# Tuning an antibody interface with TsaE

The target is the tRNA threonylcarbamoyladenosine biosynthesis protein TsaE.

Target sequence: MSVRQELLLPDLAAMEAWGAQIAQNLRAGDVVALEGGLGAGKTTLARAIIRAMGHEGEVPSPSFAIIEVYDALPLPLVHADFYRLSHPAEAEELGLEDYRAGGVLLAEWPTHAGGFAHEAGCLSITLEFMEDGRRAIVEAGEDWLGRLPCL

Starting antibody Fv, numbered sequentially along each chain: VH: QVQLQQSGPRLVRPSQTLSLTCAISGDSITSDRYMYSWIRQSPSRGLEWLGRTDVSGNGENYYAVSVKSRITVNPDTSRNQFTLQLNSVTPEDTALYYCARELITDSDTLVVDYWGQGTLVTVSS VL: QSALTQPASVSGSPGQSITISCTGTSSDSGFFFYVSWYQQHPDKAPKVLLYDVNKRASGVSSRFSGSKSGNTASLTISGLQAEDQADYHCSSLGRSDSLVFGGGTKLTVL

Folding the sequences together gives this model.
Amino acid sequence: MSVRQELLLPDLAAMEAWGAQIAQNLRAGDVVALEGGLGAGKTTLARAIIRAMGHEGEVPSPSFAIIEVYDALPLPLVHADFYRLSHPAEAEELGLEDYRAGGVLLAEWPTHAGGFAHEAGCLSITLEFMEDGRRAIVEAGEDWLGRLPCL
Amino acid sequence: QVQLQQSGPRLVRPSQTLSLTCAISGDSITSDRYMYSWIRQSPSRGLEWLGRTDVSGNGENYYAVSVKSRITVNPDTSRNQFTLQLNSVTPEDTALYYCARELITDSDTLVVDYWGQGTLVTVSS
Amino acid sequence: QSALTQPASVSGSPGQSITISCTGTSSDSGFFFYVSWYQQHPDKAPKVLLYDVNKRASGVSSRFSGSKSGNTASLTISGLQAEDQADYHCSSLGRSDSLVFGGGTKLTVL
């Protein structure tokens, strides 16, 4: 991890605006790793990113299907929720590397799949409860140098 | 349809352990989708969530702070059941006890989509 | 560990619309305040009506609807019927993945 940043997200509009900024800076091969407890806003931020990348329609939670594919976008994206994984090997058995090839991985509960923080293209985001809104702790891999989103 | 059928004694003496069992039909306690919990209801406290078991996860159990030192929720996967044990009960533990199924929603929150029939447990000497 | 506040009782006449409120504390932030609603008839277990604020559970009449504003969620029952007389409970996610319930609201149909 080469860069660490914190920001406050006081309301839904701030979350959506930040998701749009992240989306504008994504490249093929990137991972956005979303951490935080239930209700912290991981899925809300994921939806903001997906919609800002050009998706029209519903963005279902992948907590059941584990993986939802958005391959019609100009930059293909896979949205995954690893909450139910017991072992990282289960992600390999699902074919995660095939799904993410050539696009972006948006991963909720990433440590259940072995984590992605070691990847140079990984943007790690931890969402924490605050009395008024959420705090985001962002840790960026080397490939994000010079392209971190502005607030 | 999913049904949650409760069983257990209705009278428990102070300082003893309250034990209840919930049998699940129409679903598996090892389901990837659901967690199973105990909730109680009394006139003074209303509905009060007590704790859960999540067999499909890492086997983690979660308990309410108010009872955490006294409660155990255990799965029995071979019988498709789970149990509540509440130690060292007092008359303030007198309540209607429900077992329940919990679902994580699309908004990363929880809903209880099925409730057992309820068991009124009286703690009295 | 958030508390949820509901009115103790509400009443209405058949055909009217009524609203039951559920207010969280400031520690809930309001930002991700999501509420489920349960109906409980006398001597019966609760049953789910709504989740995620406004989504109806399977088989629930469209007369039941939900909304939120900040830290306050609302259950609205339109076209009130005698069988709607029951207790109504709200619930939300608490800290450490717990569930929190409101104190309940007794609806009387006059």

Every structure and every effect on binding described here comes from calculation, not experiment.

## The light-chain aromatics and heavy-chain aspartates

The first design combines heavy-chain Gly57Arg with light-chain Phe31Ile + Phe32Arg, and its predicted affinity is lower than that of the starting antibody, which remains the baseline. Light-chain Phe31 originally rests against target Asp11, Leu12, Met15 and Gly133, and its neighbor Phe32 against target Met15, Gly41 and Arg134. Removing both rings plausibly costs hydrophobic packing, but the variant cannot be placed reliably.

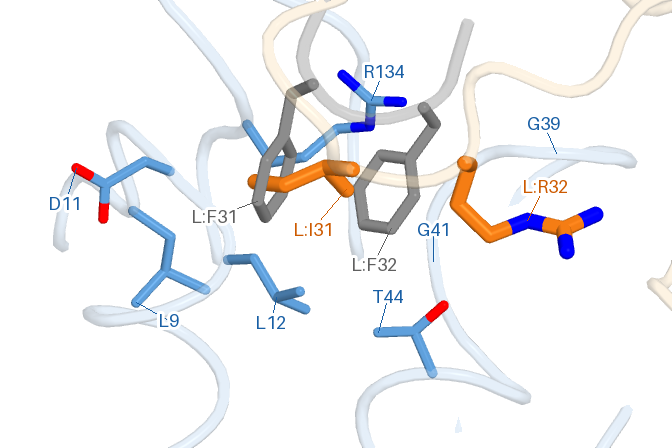
Light-chain Phe31Ile + Phe32Arg near target Asp11, Leu12 and Arg134, with old side chains gray, new ones orange and target residues blue. Dashes in these pictures mark polar contacts in a single prediction; some don't hold up in repeat predictions, and the text doesn't count them.

Heavy-chain Asp54Tyr + Asp108Leu is predicted to weaken binding and is dropped. In the baseline, heavy-chain Asp54 only grazes target Tyr83, whereas Asp108 pairs its backbone with that of target Gly39 and forms a salt bridge with target Lys42. Leucine cannot replace that charge, a possible explanation that lacks a dependable model to support it.

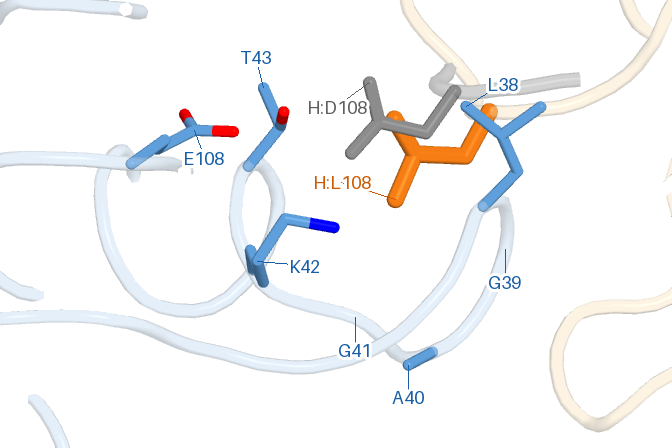
Heavy-chain Asp108Leu, laid onto the baseline pose, beside target Gly39, Lys42 and Thr43.

With heavy-chain Arg33Ile and light-chain Ser29Thr + Phe31Tyr, computed binding is about the same, so the baseline stays. The isoleucine keeps the arginine's contact with target Phe64, and the threonine makes no lasting contact. The tyrosine adds hydrogen bonds to the backbone of target Leu9 and Asp11 but leaves Met15. New hydrogen bonds need not bring a net gain, since polar groups must give up water to form them.

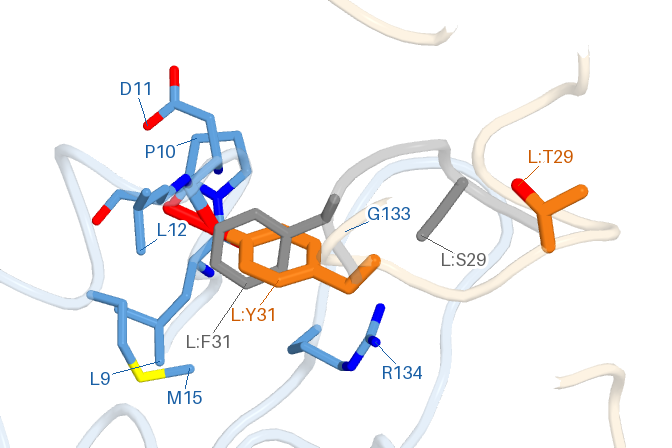
Light-chain Ser29Thr + Phe31Tyr with target Leu9, Asp11, Met15 and Arg134.

## The CDR3 loops and their neighbors

Heavy-chain Ile104Arg with light-chain Leu93Ile is favored by the calculation and becomes the baseline. The arginine preserves packing against target Leu38 and Tyr83 while reaching target Asp81 for a salt bridge: its hydrocarbon stem and charged tip suit a greasy patch beside an acid. The light-chain isoleucine still touches target Leu38, and heavy-chain Asp106 gains a salt bridge with target Arg47. The arginine offers the more obvious explanation, but neither change is tested alone.

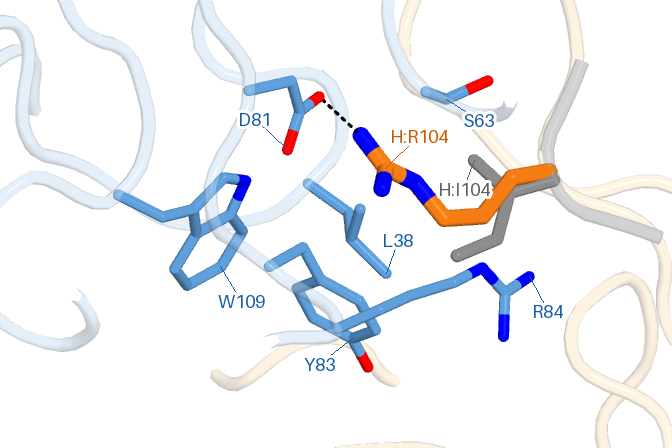
Heavy-chain Ile104Arg among target Leu38, Asp81 and Tyr83.

Heavy-chain Asp106Tyr with light-chain Ile93Tyr makes predicted binding much weaker and is discarded. The aspartate had engaged target Arg47 and Ser61, and the isoleucine target Leu38. No trustworthy structure emerges, so lost polar contacts and crowding by the rings are both only possibilities.

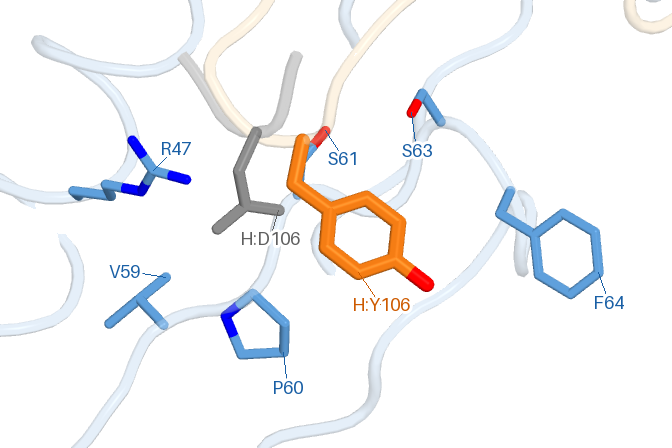
Heavy-chain Asp106Tyr near target Arg47, Ser61 and Phe64.

Heavy-chain Arg33Asp leaves predicted affinity essentially unchanged and is not kept. The arginine lies against target Phe64 and hydrogen-bonds through its backbone to target Arg84. Aspartate instead forms a salt bridge with Arg84, apparently an even trade.

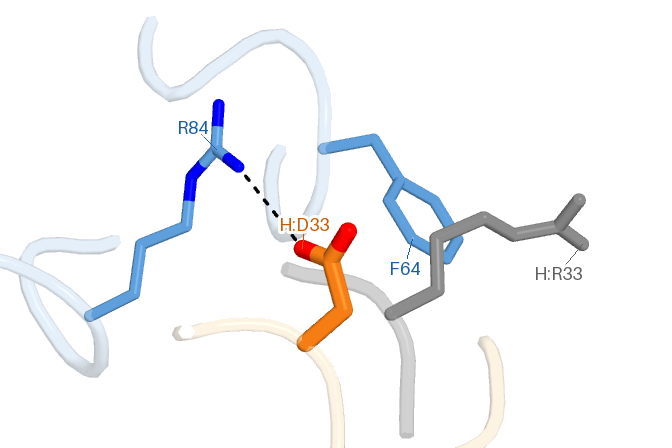
Heavy-chain Arg33Asp with target Phe64 and Arg84.

Next come heavy-chain Thr109Asn and light-chain Phe31Trp + Ile93Phe. Computed binding goes down sharply, and the baseline stands. The tryptophan covers more of the target, including Leu12 and Met15, while light-chain position 93 shifts from target Leu38 to Gly39 and Phe129. The asparagine has no stable partner, and heavy-chain Asp106 loses its salt bridge to target Arg47 and its hydrogen bond to Ser61. The larger rings may displace the antibody, so broader local contact can mislead.

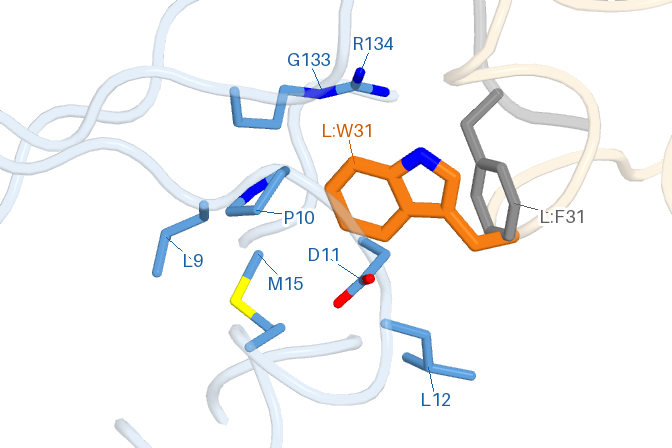
Light-chain Phe31Trp near target Asp11, Leu12 and Met15, with the old binder laid onto the new pose.

Heavy-chain Asp106Arg + Ser107Asp with light-chain Ser26Tyr is disfavored by the calculation and set aside. The new aspartate forms a salt bridge with target Arg47, but the new arginine puts a positive charge beside that same residue, and repulsion may outweigh the attraction. The tyrosine only brushes target Met130 and Glu131.

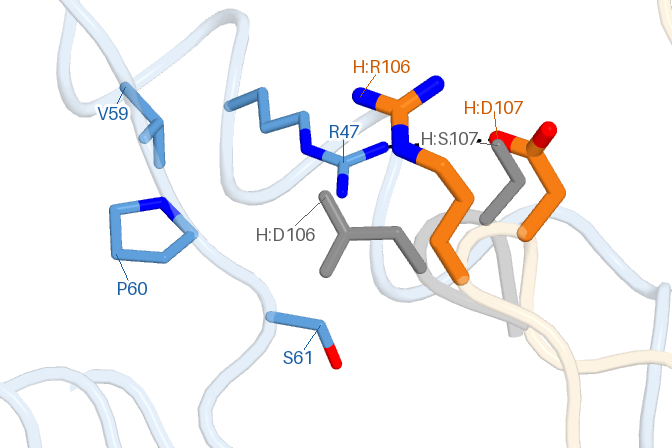
Heavy-chain Asp106Arg + Ser107Asp beside target Arg47 and Ser61.

Heavy-chain Asp106Pro alone lowers predicted affinity, so aspartate stays. Proline makes a backbone hydrogen bond to target Ser61 but loses both links to Arg47. This isolates the position's importance, although the cause could be the missing contacts or proline's constraint on the loop.

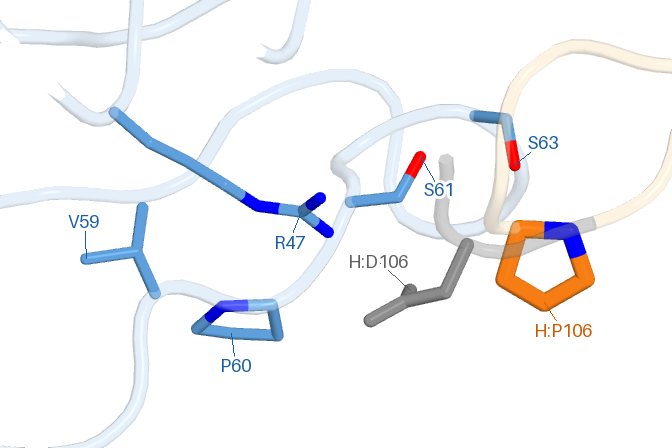
Heavy-chain Asp106Pro with target Arg47, Pro60 and Ser61.

Light-chain Gly94Asn is predicted to weaken binding and is left behind. Glycine scarcely reaches target Phe129, and asparagine finds no steady contact, so direct interactions explain little. Heavy-chain Asp106 loses its salt bridge to target Arg47, perhaps reflecting a wider shift.

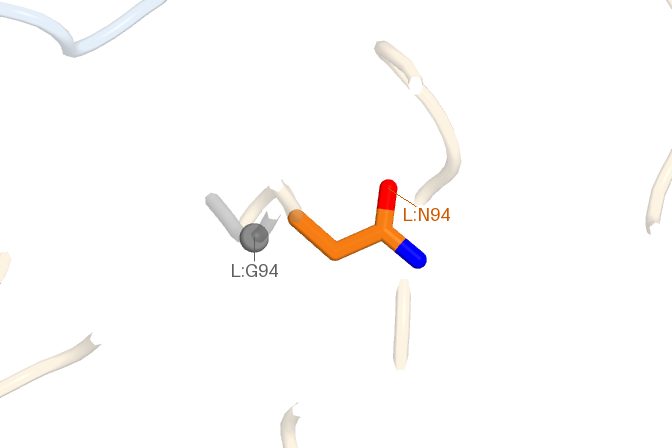
Light-chain Gly94Asn, with no target residue close enough to draw.

## The loops facing target Arg84, Leu38 and Glu131

Heavy-chain Asp32Ser with light-chain Asp97Ser leaves computed binding roughly level, and the baseline is retained. Each serine preserves a hydrogen bond, the heavy-chain one to target Arg84 and the light-chain one to the backbone of target Leu38, so neither contact seems to need a charge. Elsewhere, heavy-chain Asp54 gains a hydrogen bond to target Tyr83, while heavy-chain Asp106 loses its salt bridge and its bond to target Ser61.

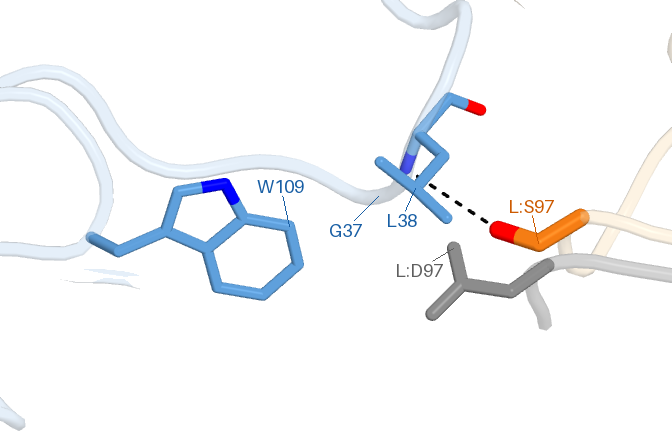
Light-chain Asp97Ser beside target Gly37, Leu38 and Trp109.

Light-chain Ser26Tyr by itself has little effect on predicted affinity and is not adopted. A faint contact with target Glu131 gives way to packing against Phe129. Light-chain Asp28 gains a salt bridge with target Arg134, but light-chain Phe31 loses contact with target Asp11. This neutrality suggests that the heavy-chain changes caused the loss in the earlier design containing this tyrosine.

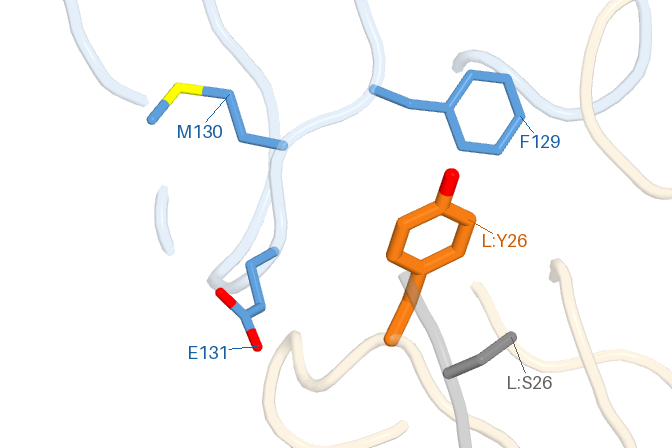
Light-chain Ser26Tyr near target Phe129, Met130 and Glu131, with the old binder laid onto the new pose.

For light-chain Ser27Asp + Phe31Ala + Phe33Arg, predicted binding is weaker, and none of the changes is kept. The aspartate loses serine's contact with target Glu131, possibly through charge repulsion. The alanine still touches target Asp11 but no longer Pro10, and the arginine merely skims target Phe129 and Arg134. Heavy-chain Asp106 also loses contacts, so no single cause stands out.

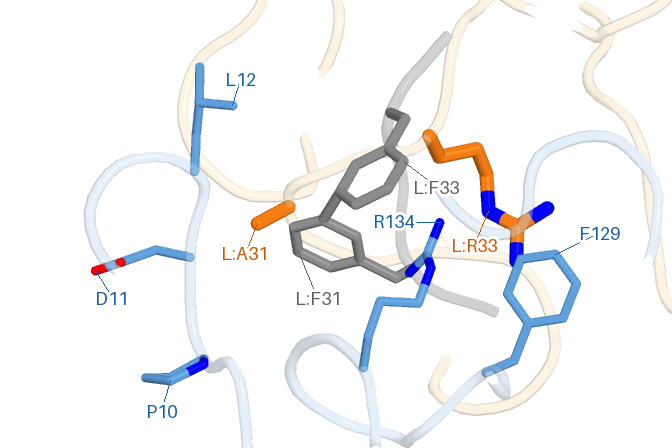
Light-chain Phe31Ala + Phe33Arg near target Asp11, Phe129 and Arg134, with the old binder laid onto the new pose.

## Heavy-chain CDR1 and CDR2, and light-chain CDR3

Heavy-chain Ser56Glu + Asn58Gln with light-chain Ile93Trp is strongly disfavored by the calculation and rejected. In the baseline, the serine hydrogen-bonds to target Arg84 and the asparagine to target His112. Longer side chains could spoil that geometry, though the variant's placement is too uncertain to tell. Once again, a large loss accompanies an aromatic at light-chain position 93, which suggests limited room beside target Leu38.

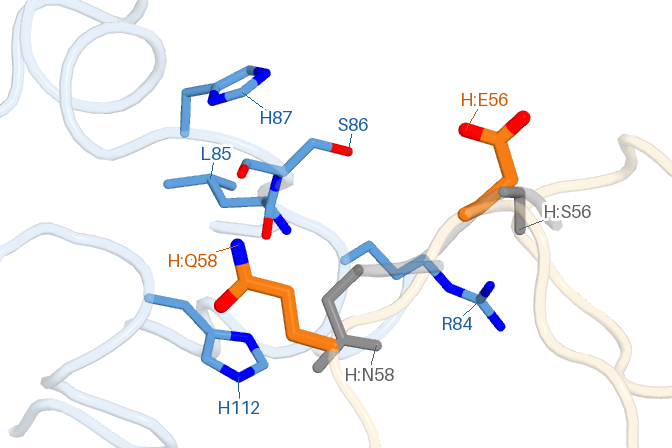
Heavy-chain Ser56Glu + Asn58Gln, laid onto the baseline pose, near target Arg84, Ser86 and His112.

Heavy-chain Asp32Ser + Met35Leu with light-chain Asp97Ser gives higher predicted affinity, and all three changes enter the baseline. Because the two serines together were neutral, the comparison points to Met35Leu, at least in their company. The serines hydrogen-bond to target Arg84 and Leu38, yet leucine touches target Tyr83 less than methionine did. Its benefit may be indirect: light-chain Phe33 now meets target Leu12, hinting at a change in fit. The gain comes despite loss of the salt bridge between heavy-chain Asp106 and target Arg47.

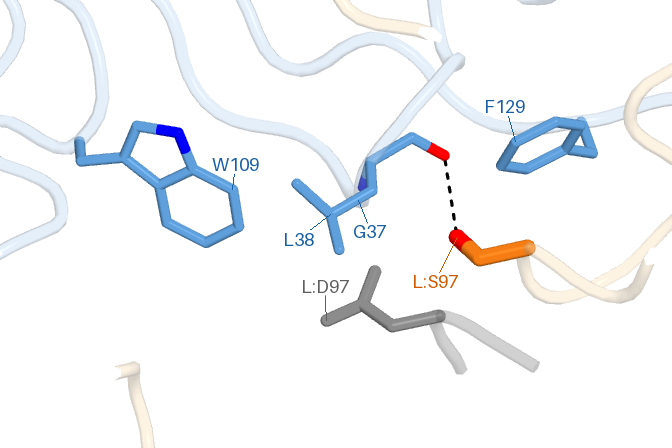
Light-chain Asp97Ser with target Gly37, Leu38, Trp109 and Phe129.

Heavy-chain Gly59Lys is predicted to strengthen binding and is carried forward. Glycine has no lasting target contact, and lysine only just reaches target Ser86. However, neighboring heavy-chain Asn58 gains packing against target Trp109 and a hydrogen bond to His112. Replacing a flexible glycine may help position that neighbor.

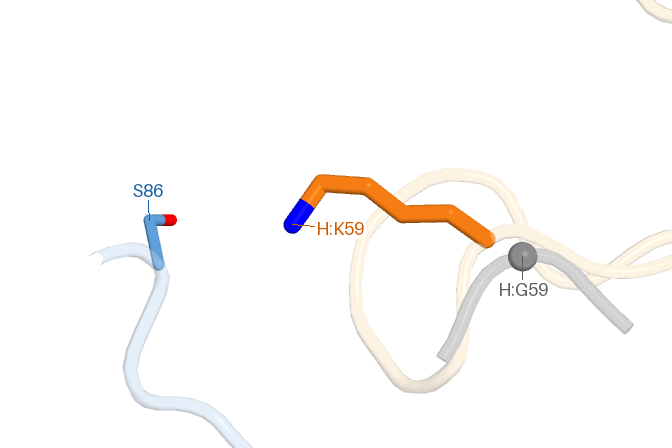
Heavy-chain Gly59Lys beside target Ser86.

## The whole interface

The best design carries heavy-chain Asp32Ser + Met35Leu + Gly59Lys + Ile104Arg and light-chain Leu93Ile + Asp97Ser. Its predicted binding is much stronger than the starting antibody's, and its interface is modelled with moderate confidence.

Final sequence: VH: QVQLQQSGPRLVRPSQTLSLTCAISGDSITSSRYLYSWIRQSPSRGLEWLGRTDVSGNKENYYAVSVKSRITVNPDTSRNQFTLQLNSVTPEDTALYYCARELRTDSDTLVVDYWGQGTLVTVSS VL: QSALTQPASVSGSPGQSITISCTGTSSDSGFFFYVSWYQQHPDKAPKVLLYDVNKRASGVSSRFSGSKSGNTASLTISGLQAEDQADYHCSSIGRSSSLVFGGGTKLTVL

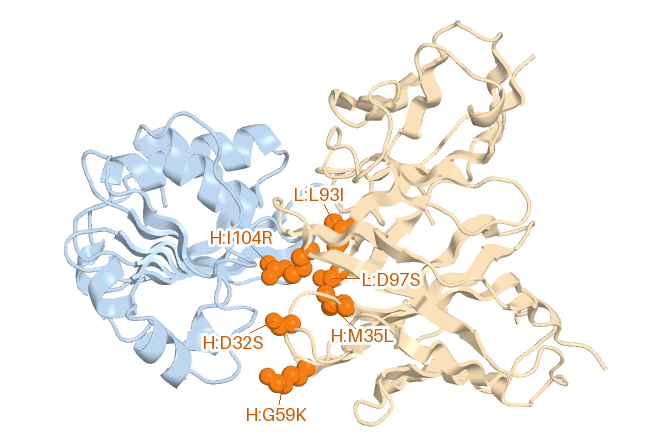
The final complex, with the target pale blue, the binder pale orange and side chains that differ from the start as orange spheres.

The predictions favor a binder that packs around target Leu38 and Tyr83 and satisfies the polar groups nearby. Arginine suits heavy-chain position 104, where it also reaches target Asp81. Aspartate is preferred at heavy-chain 106, facing target Arg47 and Ser61, although its salt bridge is dispensable. Heavy-chain Asp108, bonded to the backbone of target Gly39, is worth keeping on weaker evidence, despite lying near target Glu108.

Around this center, small polar side chains supply hydrogen bonds: heavy-chain Ser32, Asp54 and Asn58 to target Arg84, Tyr83 and His112 respectively, and light-chain Ser97 to target Leu38. Heavy-chain Leu35 and Lys59 are favored despite little direct contact. Light-chain Phe31 and Phe33 cover the patch around target Asp11 and Leu12, with tyrosine apparently tolerated at position 31.

The calculation argues against proline or a positive charge at heavy-chain 106, asparagine in place of light-chain Gly94, and stripping the rings from light-chain CDR1. It also favors keeping light-chain 93 aliphatic: every design with an aromatic there loses heavily in predicted binding, although each also carries other changes.